Questions and answers on an antibody Fv and a minor capsid protein

What is the target? It is a putative minor capsid protein from Lacticaseibacillus, and the sequence shown may be one domain of it.

Target: MSVIQPDRAWLNDTVTVERFLGEGDYNKPTYDKAITLAPVRVDLTKDFSGVGANRTIVANATVFLFAAYTAGYPDAIDDSWLQARLTFNDHQYKVVDWSSHEEPDSSAPFSIELKVI

What binds it? An antibody Fv, made of a heavy and a light variable domain, each numbered sequentially along its own chain.

Starting heavy and light chains: VH: EVQLVESGGDLVKPGGSLKLSCAASGFTFSEYFMSWVRQTPDKRLEWVATINKSGRYKYYPDTVKGRFTISRDNAKNTLYLQMSSLKSEDTAMYYCTRNILDEYDWPAGMDYWGQGTSVTVSS VL: NIMMTQSPSSLAVSAGEKVTMNCKSSQSLFHIAFKKDALAWYQQKPGQSPKLLIYWASTRASGVPDRFTGSGSGTDFTLTISSVQTEDLAVYYCHQYLSNLDQTFGGGTKLEIK

Predicted structure:
Amino acid sequence: MSVIQPDRAWLNDTVTVERFLGEGDYNKPTYDKAITLAPVRVDLTKDFSGVGANRTIVANATVFLFAAYTAGYPDAIDDSWLQARLTFNDHQYKVVDWSSHEEPDSSAPFSIELKVI
Amino acid sequence: EVQLVESGGDLVKPGGSLKLSCAASGFTFSEYFMSWVRQTPDKRLEWVATINKSGRYKYYPDTVKGRFTISRDNAKNTLYLQMSSLKSEDTAMYYCTRNILDEYDWPAGMDYWGQGTSVTVSS
Amino acid sequence: NIMMTQSPSSLAVSAGEKVTMNCKSSQSLFHIAFKKDALAWYQQKPGQSPKLLIYWASTRASGVPDRFTGSGSGTDFTLTISSVQTEDLAVYYCHQYLSNLDQTFGGGTKLEIK
């Protein structure tokens, strides 16, 4: 997927992310220290899988991070980010997927997309 | 004691290439963003490049993008600037700089500067 | 592209006097993650490399005397030296680092001691 470097003004949102550390006592999830990612872009457009009446929601929102603008931008992203708790506007979401653009000889910006539910 | 020592500055002809090095000591090199900043003969300061801790993310102004490449070798505590297609306006003192380590890994300025290495681009 | 304009280009004062110099950006330097302005001040003495004085507009770097004070917000920033010393002879530069793609320095203010 080709990602175009946006104007900085496009990124107006703040989120916090707490990485999932596993389940503690009574199968209660435990999380690492919250980090702030800002500025980011939160797109509240829902993603669906399937067609027609059989569609299912696969993400309630997509969060876009750009290395050029976003404080807290991770040095690396991998599956350890799955199940992270993401907070936006006092609502909590779970990270269910991620993708990134990190190819150094491309004109596309270094960026991360987080899919949350 | 933090030290940054640049080397590799030279006199080169337009269109030429040059590779600058910066030997770092006195701190954990791999934990810091690093930058190159140049000072032109009229004493203006110009940002040239920034590289993150791992060397994965590299940032350049349009004036040098495509011609300059910043890189680092964390095993050797060395920062590099590969310059190609050099122009007379690239004539400057080139400083190796360490970006201040701040919350969220944002490069909030340059708390240590080397003594510089001189690059002259002239026919 | 954020332009940085410093004023005055030069000034001369006697030791012990208060000095104020200004830096203006063409856009707000407020960084929403830090809730601070992404602006630094540097001092460059004759024959030396620049030295960091202030970052995040008002935070004094380690080892910098408290006579150096950074202030201002948004687009208008000030460096104040409350009682100038003879060793403060230098050119002073402001620097914005709001994004990793666009870092710019002001043209400098030269401070001379009468």
């Amino acid at each position: 997927m080709s990602v175009i470097q946006p104007d900085r003004a496009w990124l107006n949102d703040t989120v916090t992310v707490e990485r999932f550390l596993g389940e503690g006592d009574y199968n209660k999830p435990t999380y690492d220290k919250a980090i702030t990612l800002a500025p980011v872009r939160v797109d509240l457009t829902k993603d669906f899988s399937g067609v027609g009446a059989n569609r299912t929601i696969v993400a309630n929102a997509t969060v876009f991070l750009f290395a050029a603008y976003t404080a807290g931008y991770p040095d690396a992203i991998d599956d350890s980010w799955l199940q992270a708790r993401l907070t936006f506007n006092d609502h909590q979401y779970k990270v269910v997927d991620w993708s990134s653009h990190e190819e150094p000889d491309s004109s596309a910006p270094f960026s991360i997309e987080l899919k949350v539910i | 004691e933090v030290q940054l020592v640049e080397s590799g500055g030279d006199l080169v002809k337009p269109g030429g290439s040059l590779k600058l090095s910066c030997a770092a000591s006195g701190f954990t090199f791999s934990e810091y963003f690093m930058s190159w900043v140049r000072q032109t003969p009229d004493k203006r300061l110009e940002w040239v490049a920034t590289i993150n801790k791992s060397g994965r993310y590299k940032y350049y102004p349009d004036t040098v993008k495509g011609r300059f490449t910043i890189s680092r070798d964390n095993a050797k505590n060395t920062l590099y600037l590969q310059m190609s297609s050099l122009k007379s306006e690239d004539t400057a003192m080139y400083y190796c700089t360490r970006n201040i380590l701040d919350e969220y890994d944002w490069p909030a300025g340059m708390d240590y500067w080397g003594q510089g290495t001189s690059v002259t681009v002239s026919s | 592209n954020i332009m940085m304009t410093q004023s005055p280009s030069s000034l001369a004062v006697s030791a012990g006097e208060k000095v104020t110099m200004n830096c203006k950006s063409s856009q707000s330097l407020f960084h929403i993650a830090f809730k601070k302005d992404a602006l630094a001040w540097y001092q460059q003495k004759p024959g030396q490399s620049p030295k960091l004085l202030i970052y995040w507009a008002s935070t004094r770097a380690s080892g910098v005397p408290d006579r150096f004070t950074g202030s201002g917000s948004g687009t208008d920033f000030t460096l104040t030296i409350s009682s100038v010393q003879t060793e403060d002879l230098a050119v002073y530069y402001c620097h914005q680092y709001l994004s990793n793609l666009d870092q710019t320095f002001g043209g400098g203010t030269k401070l001379e001691i009468k």

Where is the site? It centers on the target's loop from Ala67 to Asp75, with Gln5, Arg8, Asn12, Thr36, Ala38, Pro39, Glu102 and Pro109 around it. The modelled heavy chain covers the loop with Tyr57, Tyr59, Tyr104 and Trp106, while heavy Arg56 pairs with target Glu102. Light Ile32, Ala33, Phe34 and Leu98 to Leu101 cover the other side. Both the structures and the verdicts below are computed: each variant is judged on its predicted complex, and nothing here is measured.

Imagine a version of the starting design that differs only by heavy tryptophan 106 to leucine, light glutamine 27 to aspartate and light asparagine 100 to isoleucine. How would its affinity for the target compare? Much lower, by prediction, so the starting design stays the current lead. There, heavy Trp106 packs on target Tyr69, Thr70 and Ala71, light Gln27 hydrogen-bonds to Arg8, and light Asn100 bonds to the backbone of Ala67 and Ala68. The variant has no reliable modelled pose. One likely factor is that isoleucine's side chain cannot hydrogen-bond as asparagine's does, though the three substitutions are not separated.

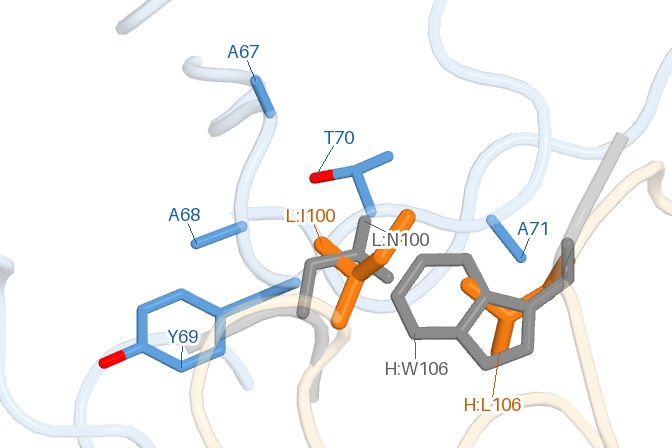
Heavy tryptophan 106 to leucine and light asparagine 100 to isoleucine, near target Ala67 to Ala71; old side chains are gray, new ones orange and target residues blue. These views use one predicted model apiece and draw its polar contacts as dashes; the text goes by what most predictions agree on, which may be fewer bonds.

How do heavy asparagine 99 to serine and light phenylalanine 30 to tyrosine look for binding? Promising: predicted binding improves, and the variant becomes the current lead. Neither position has a steady target contact before or after. Elsewhere, heavy Tyr59 gains packing on target Ala68, and light Leu101 on Tyr69. The contacts don't show how the substitutions would bring this about.

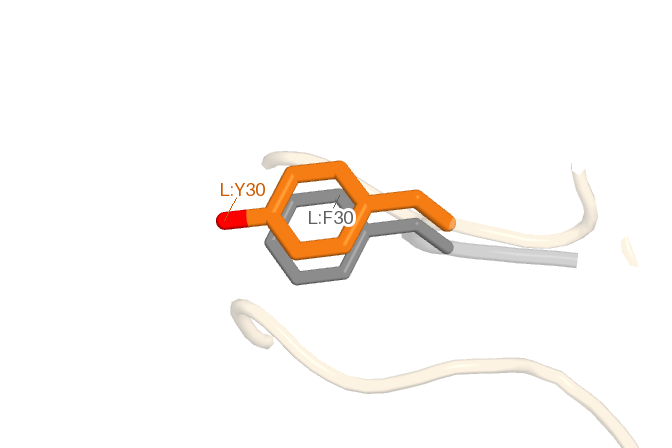
Light phenylalanine 30 to tyrosine, with no target residue close enough to be drawn.

Is the variant with heavy tyrosine 57 to phenylalanine and light isoleucine 32 to leucine an improvement over the current lead? Yes, the prediction favors it, and it takes over as the current lead. Heavy Tyr57 packs on target Tyr73 and Phe110 and hydrogen-bonds to the backbone of Pro74 and Asp75. Phe57 gives up those bonds but packs on Tyr73, Asp75 and Phe110. Light Leu32 keeps Asn12 and Pro39 but loses Ala38. Perhaps a purely nonpolar ring suits position 57 better than one whose hydroxyl must be buried, but the pair is tested together.

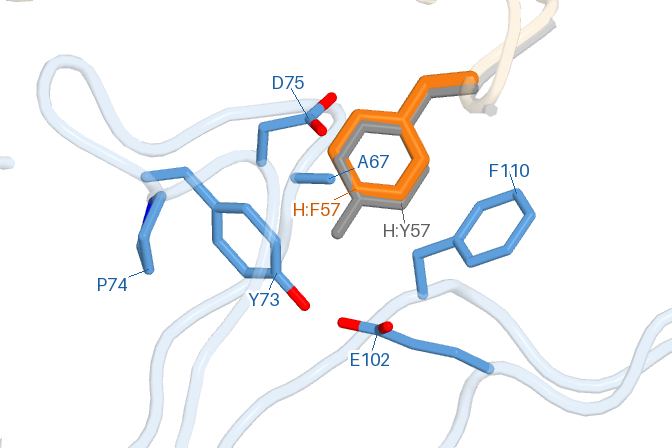
Heavy tyrosine 57 to phenylalanine, near target Ala67, Tyr73, Pro74, Asp75, Glu102 and Phe110.

Is the variant with heavy phenylalanine 57 to leucine and heavy tryptophan 106 to glutamine a weaker or stronger partner for the target? Weaker, the model suggests, and the current lead stays. Leu57 packs on target Tyr73 and Pro109, losing Asp75 and Phe110, while Gln106 keeps only Ala71 of tryptophan's three contacts. Heavy Arg56 also loses its salt bridge with Glu102. New contacts from heavy Lys65 to Glu103 and light Gln27 to Arg8 do not make up for this in the prediction. The likely reason is the loss of two aromatic side chains, in shares that can't be told apart.

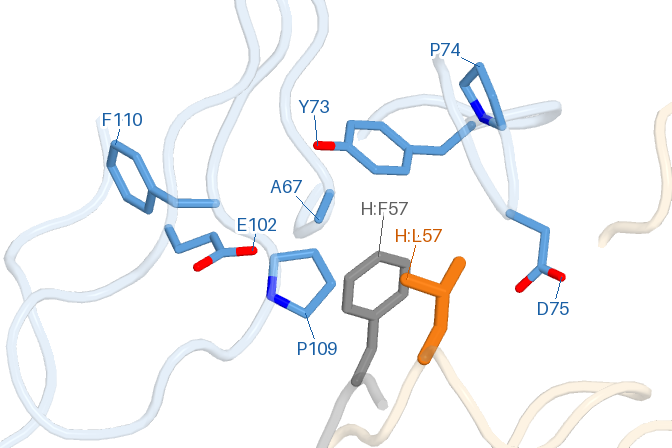
Heavy phenylalanine 57 to leucine, near target Ala67, Tyr73, Pro74, Asp75, Glu102, Pro109 and Phe110.

Is binding to the target preserved with light alanine 33 to valine and light phenylalanine 34 to leucine? No, it is predicted to be strongly reduced, and the current lead stays. Light Ala33 packs on target Ala38 and light Phe34 on Ala71, but the variant yields no dependable pose. Valine is bulkier than alanine and may crowd a tight spot; leucine also lacks phenylalanine's ring, and the two effects are not separated.

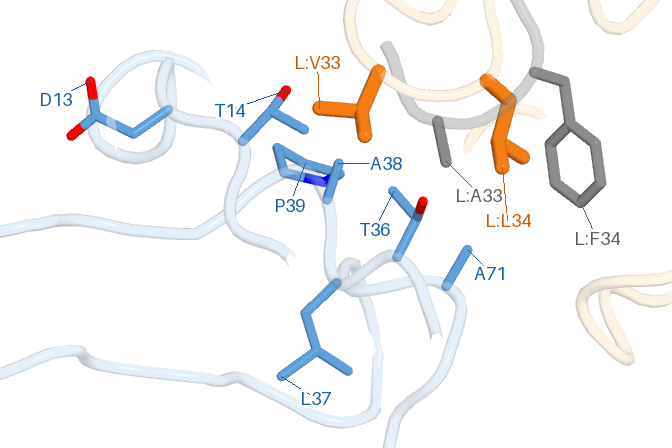
Light alanine 33 to valine and light phenylalanine 34 to leucine, laid onto the earlier design's pose, near target Asp13, Thr14, Thr36, Leu37, Ala38, Pro39 and Ala71.

Suppose there is budget only for variants that improve binding. Do light leucine 98 to methionine and light leucine 101 to tyrosine qualify? They don't; predicted binding drops sharply, and the current lead stays. Light Leu98 packs on target Arg8, and light Leu101 on Gln5 and Ala68. With no trustworthy pose for the variant, the contacts can't say which substitution matters more. Tyrosine's larger, polar side chain may simply fit poorly where leucine sat.

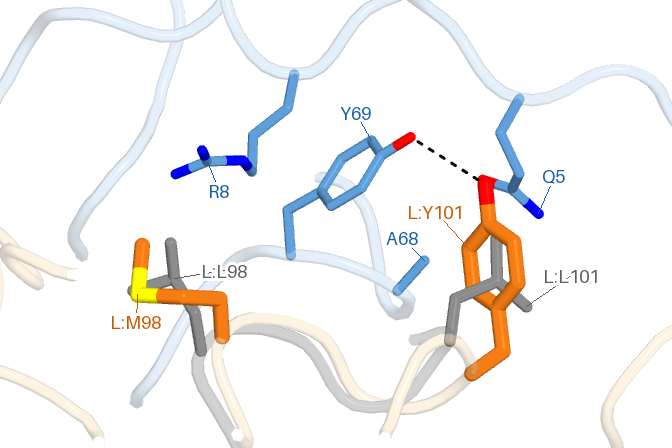
Light leucine 101 to tyrosine and light leucine 98 to methionine, near target Gln5, Arg8, Ala68 and Tyr69.

Imagine the current lead with heavy tyrosine 104 to phenylalanine, heavy aspartate 105 to asparagine and light glutamine 103 to tryptophan. How would its affinity compare? Higher, by prediction, and this variant becomes the current lead. Phe104 loses tyrosine's hydrogen bond to target Thr36 and its packing on Ile35, but still packs on Thr36 and Ala71 and keeps its backbone bond with Gly72. Asn105 only grazes Tyr73, and light Trp103 has no steady contact. Heavy Arg56 and Phe57 both gain packing on Pro109. Phenylalanine may help by avoiding a buried hydroxyl, but no single substitution can be credited.

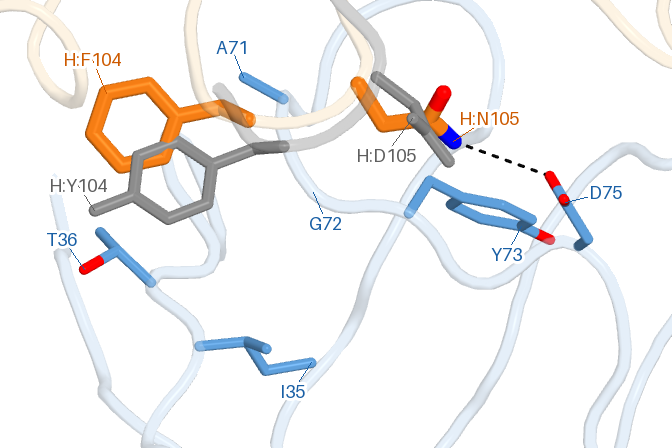
Heavy tyrosine 104 to phenylalanine and heavy aspartate 105 to asparagine, near target Ile35, Thr36, Ala71, Gly72, Tyr73 and Asp75.

How do light leucine 32 to proline and light serine 99 to leucine look for binding? Poor; predicted binding deteriorates badly, and the current lead stays. Light Leu32 packs on target Asn12 and Pro39, and light Ser99 on Tyr69. The variant gives no convincing pose. Proline's rigid backbone may disturb the loop that carries position 32, though the serine change could contribute too.

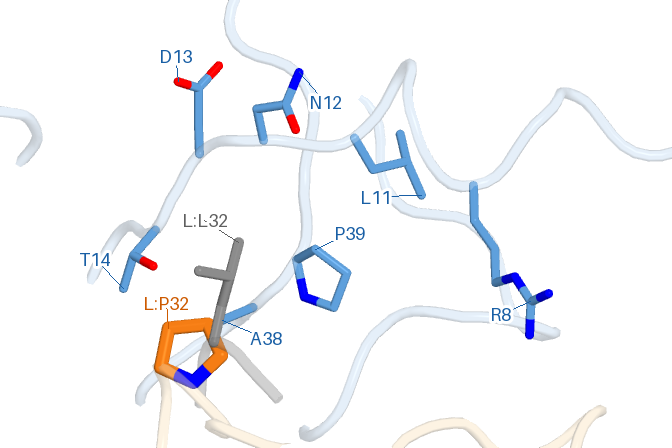
Light leucine 32 to proline, near target Arg8, Leu11, Asn12, Asp13, Thr14, Ala38 and Pro39.

Is the variant with heavy phenylalanine 57 to tyrosine, heavy phenylalanine 104 to tyrosine and light leucine 32 to isoleucine an improvement over the current lead? No, it is a predicted step backward, and the current lead stays. Tyr57 gives up target Ala67 and Pro109 for Phe110, and Ile32 trades Asn12 for Ala38. Tyr104 keeps phenylalanine's contacts without regaining a bond to Thr36. The added hydroxyls may cost more than they return, since neither forms a target hydrogen bond here.

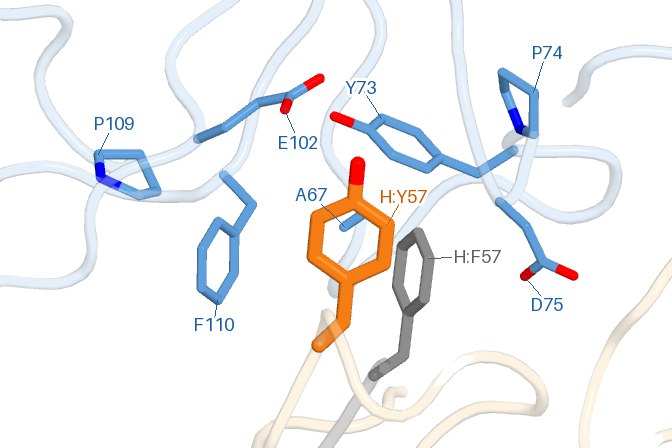
Heavy phenylalanine 57 to tyrosine, near target Ala67, Tyr73, Pro74, Asp75, Glu102, Pro109 and Phe110.

Is the variant with light phenylalanine 34 to arginine and light leucine 101 to methionine a weaker or stronger partner? Much weaker, it appears from the prediction, and the current lead stays. Light Phe34 sits lightly against target Ala71, while light Leu101 packs on Gln5 and Tyr69. No firm pose emerges for the variant. Arginine's charge is a plausible problem beside a nonpolar alanine, but methionine's share is unknown.

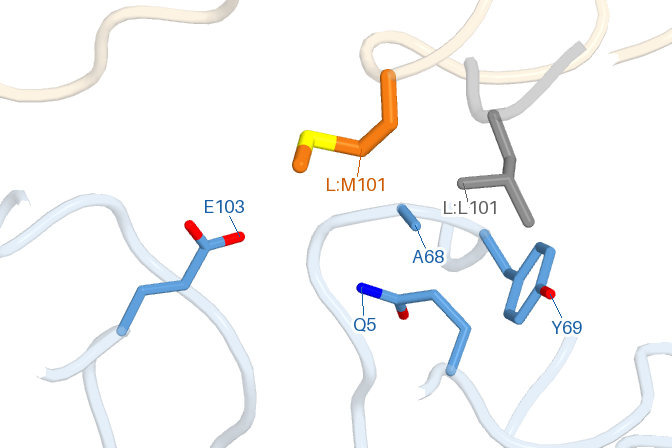
Light leucine 101 to methionine, near target Gln5, Ala68, Tyr69 and Glu103.

Is binding preserved with heavy asparagine 52 to arginine, heavy phenylalanine 57 to tyrosine and heavy phenylalanine 104 to tyrosine? No, it is predicted to be greatly reduced, and the current lead stays. Asn52 only brushes target Asp75, and Arg52 only brushes Ala67 and Tyr73. Tyr57 loses Asp75 and Pro109, while Tyr104 matches phenylalanine's contacts. Heavy Arg56 and Tyr59 also lose their hydrogen bonds to the backbone of Asp75 and Ala67. Arginine's bulk may disturb these neighbors, but the trio is not separated.

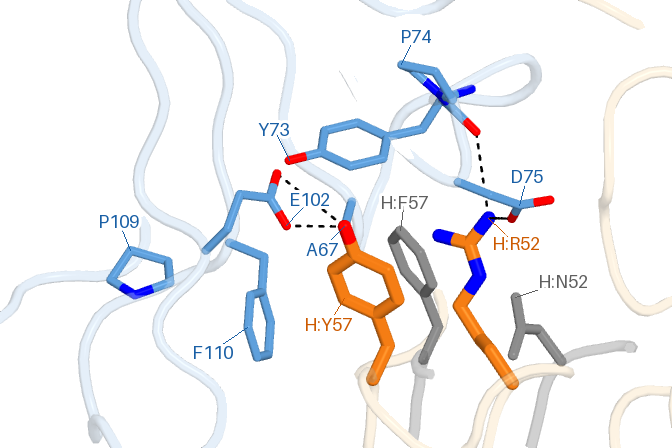
Heavy phenylalanine 57 to tyrosine and heavy asparagine 52 to arginine, near target Ala67, Tyr73, Pro74, Asp75, Glu102, Pro109 and Phe110.

With budget only for improvements, do heavy phenylalanine 57 to tyrosine and light leucine 32 to isoleucine qualify? They don't; predicted binding falls far, and the current lead stays. Tyr57 packs on target Tyr73, Pro74 and Asp75 but loses Ala67 and Pro109. Ile32 again exchanges Asn12 for Ala38. Since heavy Phe104 is untouched, a tyrosine there is not needed for a loss. Tyrosine's extra polarity at position 57 is again a possible cause.

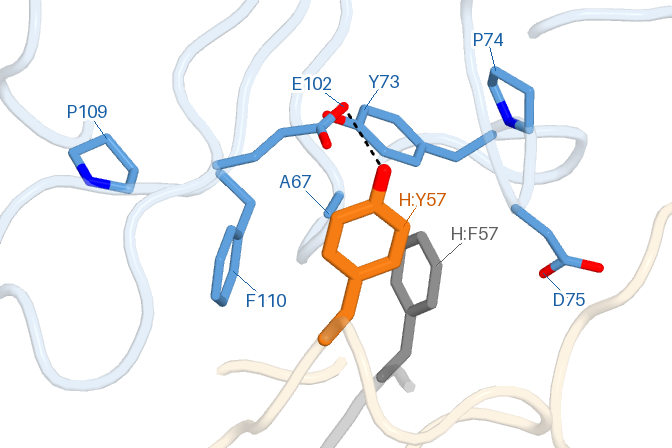
Heavy phenylalanine 57 to tyrosine, near target Ala67, Tyr73, Pro74, Asp75, Glu102, Pro109 and Phe110.

Imagine the current lead with heavy tryptophan 106 to tyrosine and light tyrosine 30 to phenylalanine. How would its affinity compare? Far lower, the model predicts, so the current lead stays. Trp106 packs on target Ala68, Tyr69, Thr70 and Ala71; Tyr106 keeps only Ala71. Light position 30 grazes Arg8 either way. Tyrosine's smaller side chain probably covers too little of the loop, although the light-chain change is not ruled out.

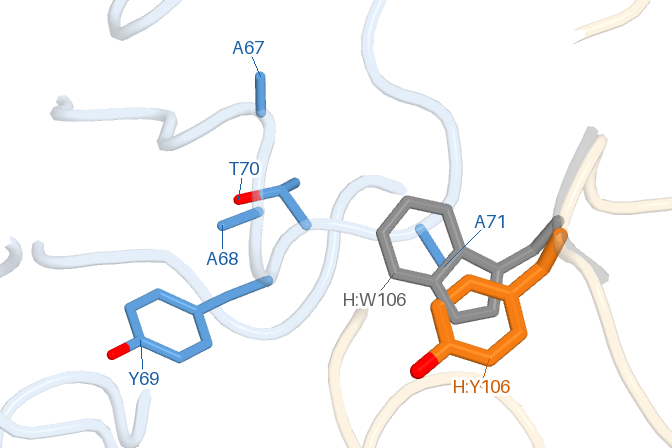
Heavy tryptophan 106 to tyrosine, near target Ala67, Ala68, Tyr69, Thr70 and Ala71.

How do heavy tyrosine 59 to leucine and heavy phenylalanine 104 to tyrosine look for binding? Poor; predicted binding deteriorates sharply, and the current lead stays. Heavy Tyr59 hydrogen-bonds to the backbone of target Ala67 and packs on Ala68, while Phe104 packs on Thr36 and Ala71. The variant has no pose worth trusting. Leucine cannot make tyrosine's hydrogen bond, a likely part of the loss.

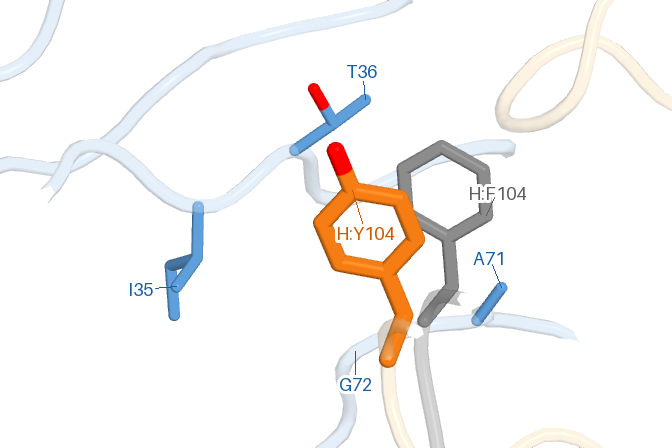
Heavy phenylalanine 104 to tyrosine, near target Ile35, Thr36, Ala71 and Gly72.

Which design comes out best? The one carrying heavy phenylalanines 57 and 104, serine 99 and asparagine 105, with light tyrosine 30, leucine 32 and tryptophan 103. It is predicted to bind far better than the starting design, and its modelled interface is moderately confident.

Best heavy and light chains: VH: EVQLVESGGDLVKPGGSLKLSCAASGFTFSEYFMSWVRQTPDKRLEWVATINKSGRFKYYPDTVKGRFTISRDNAKNTLYLQMSSLKSEDTAMYYCTRSILDEFNWPAGMDYWGQGTSVTVSS VL: NIMMTQSPSSLAVSAGEKVTMNCKSSQSLYHLAFKKDALAWYQQKPGQSPKLLIYWASTRASGVPDRFTGSGSGTDFTLTISSVQTEDLAVYYCHQYLSNLDWTFGGGTKLEIK

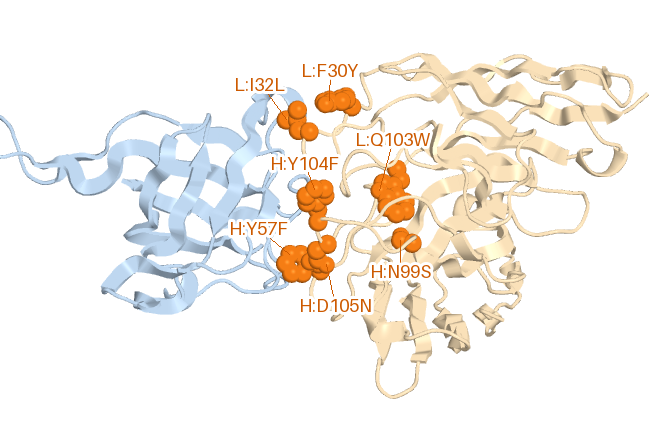
The whole complex, with the target pale blue, the binder pale orange and the side chains that differ from the start shown as orange spheres.

What does this target want from a binder? The predictions favor a broad, mostly nonpolar surface over the loop from Ala67 to Asp75. Heavy position 106 wants tryptophan: leucine, glutamine and tyrosine all appear only in losing variants. Heavy 57 favors phenylalanine over tyrosine or leucine, and heavy 104 seems to as well, less certainly, because its changes always come with others. Heavy Tyr59 is worth keeping for its ring and hydrogen bond, as is heavy Arg56, never itself changed, for its salt bridge with Glu102.

On the light chain, the predictions favor leucine at 32, small alanine at 33, phenylalanine at 34, leucine at 98 and 101, serine at 99 and asparagine at 100. Each rests on paired or grouped substitutions, so these are cautious preferences. What to avoid, on the same evidence, is proline at light 32, arginine at light 34 or heavy 52, and a smaller side chain at heavy 106. The gains that came with heavy 99 and 105 and light 30 and 103 are not explained by their contacts, so they offer no firm rule.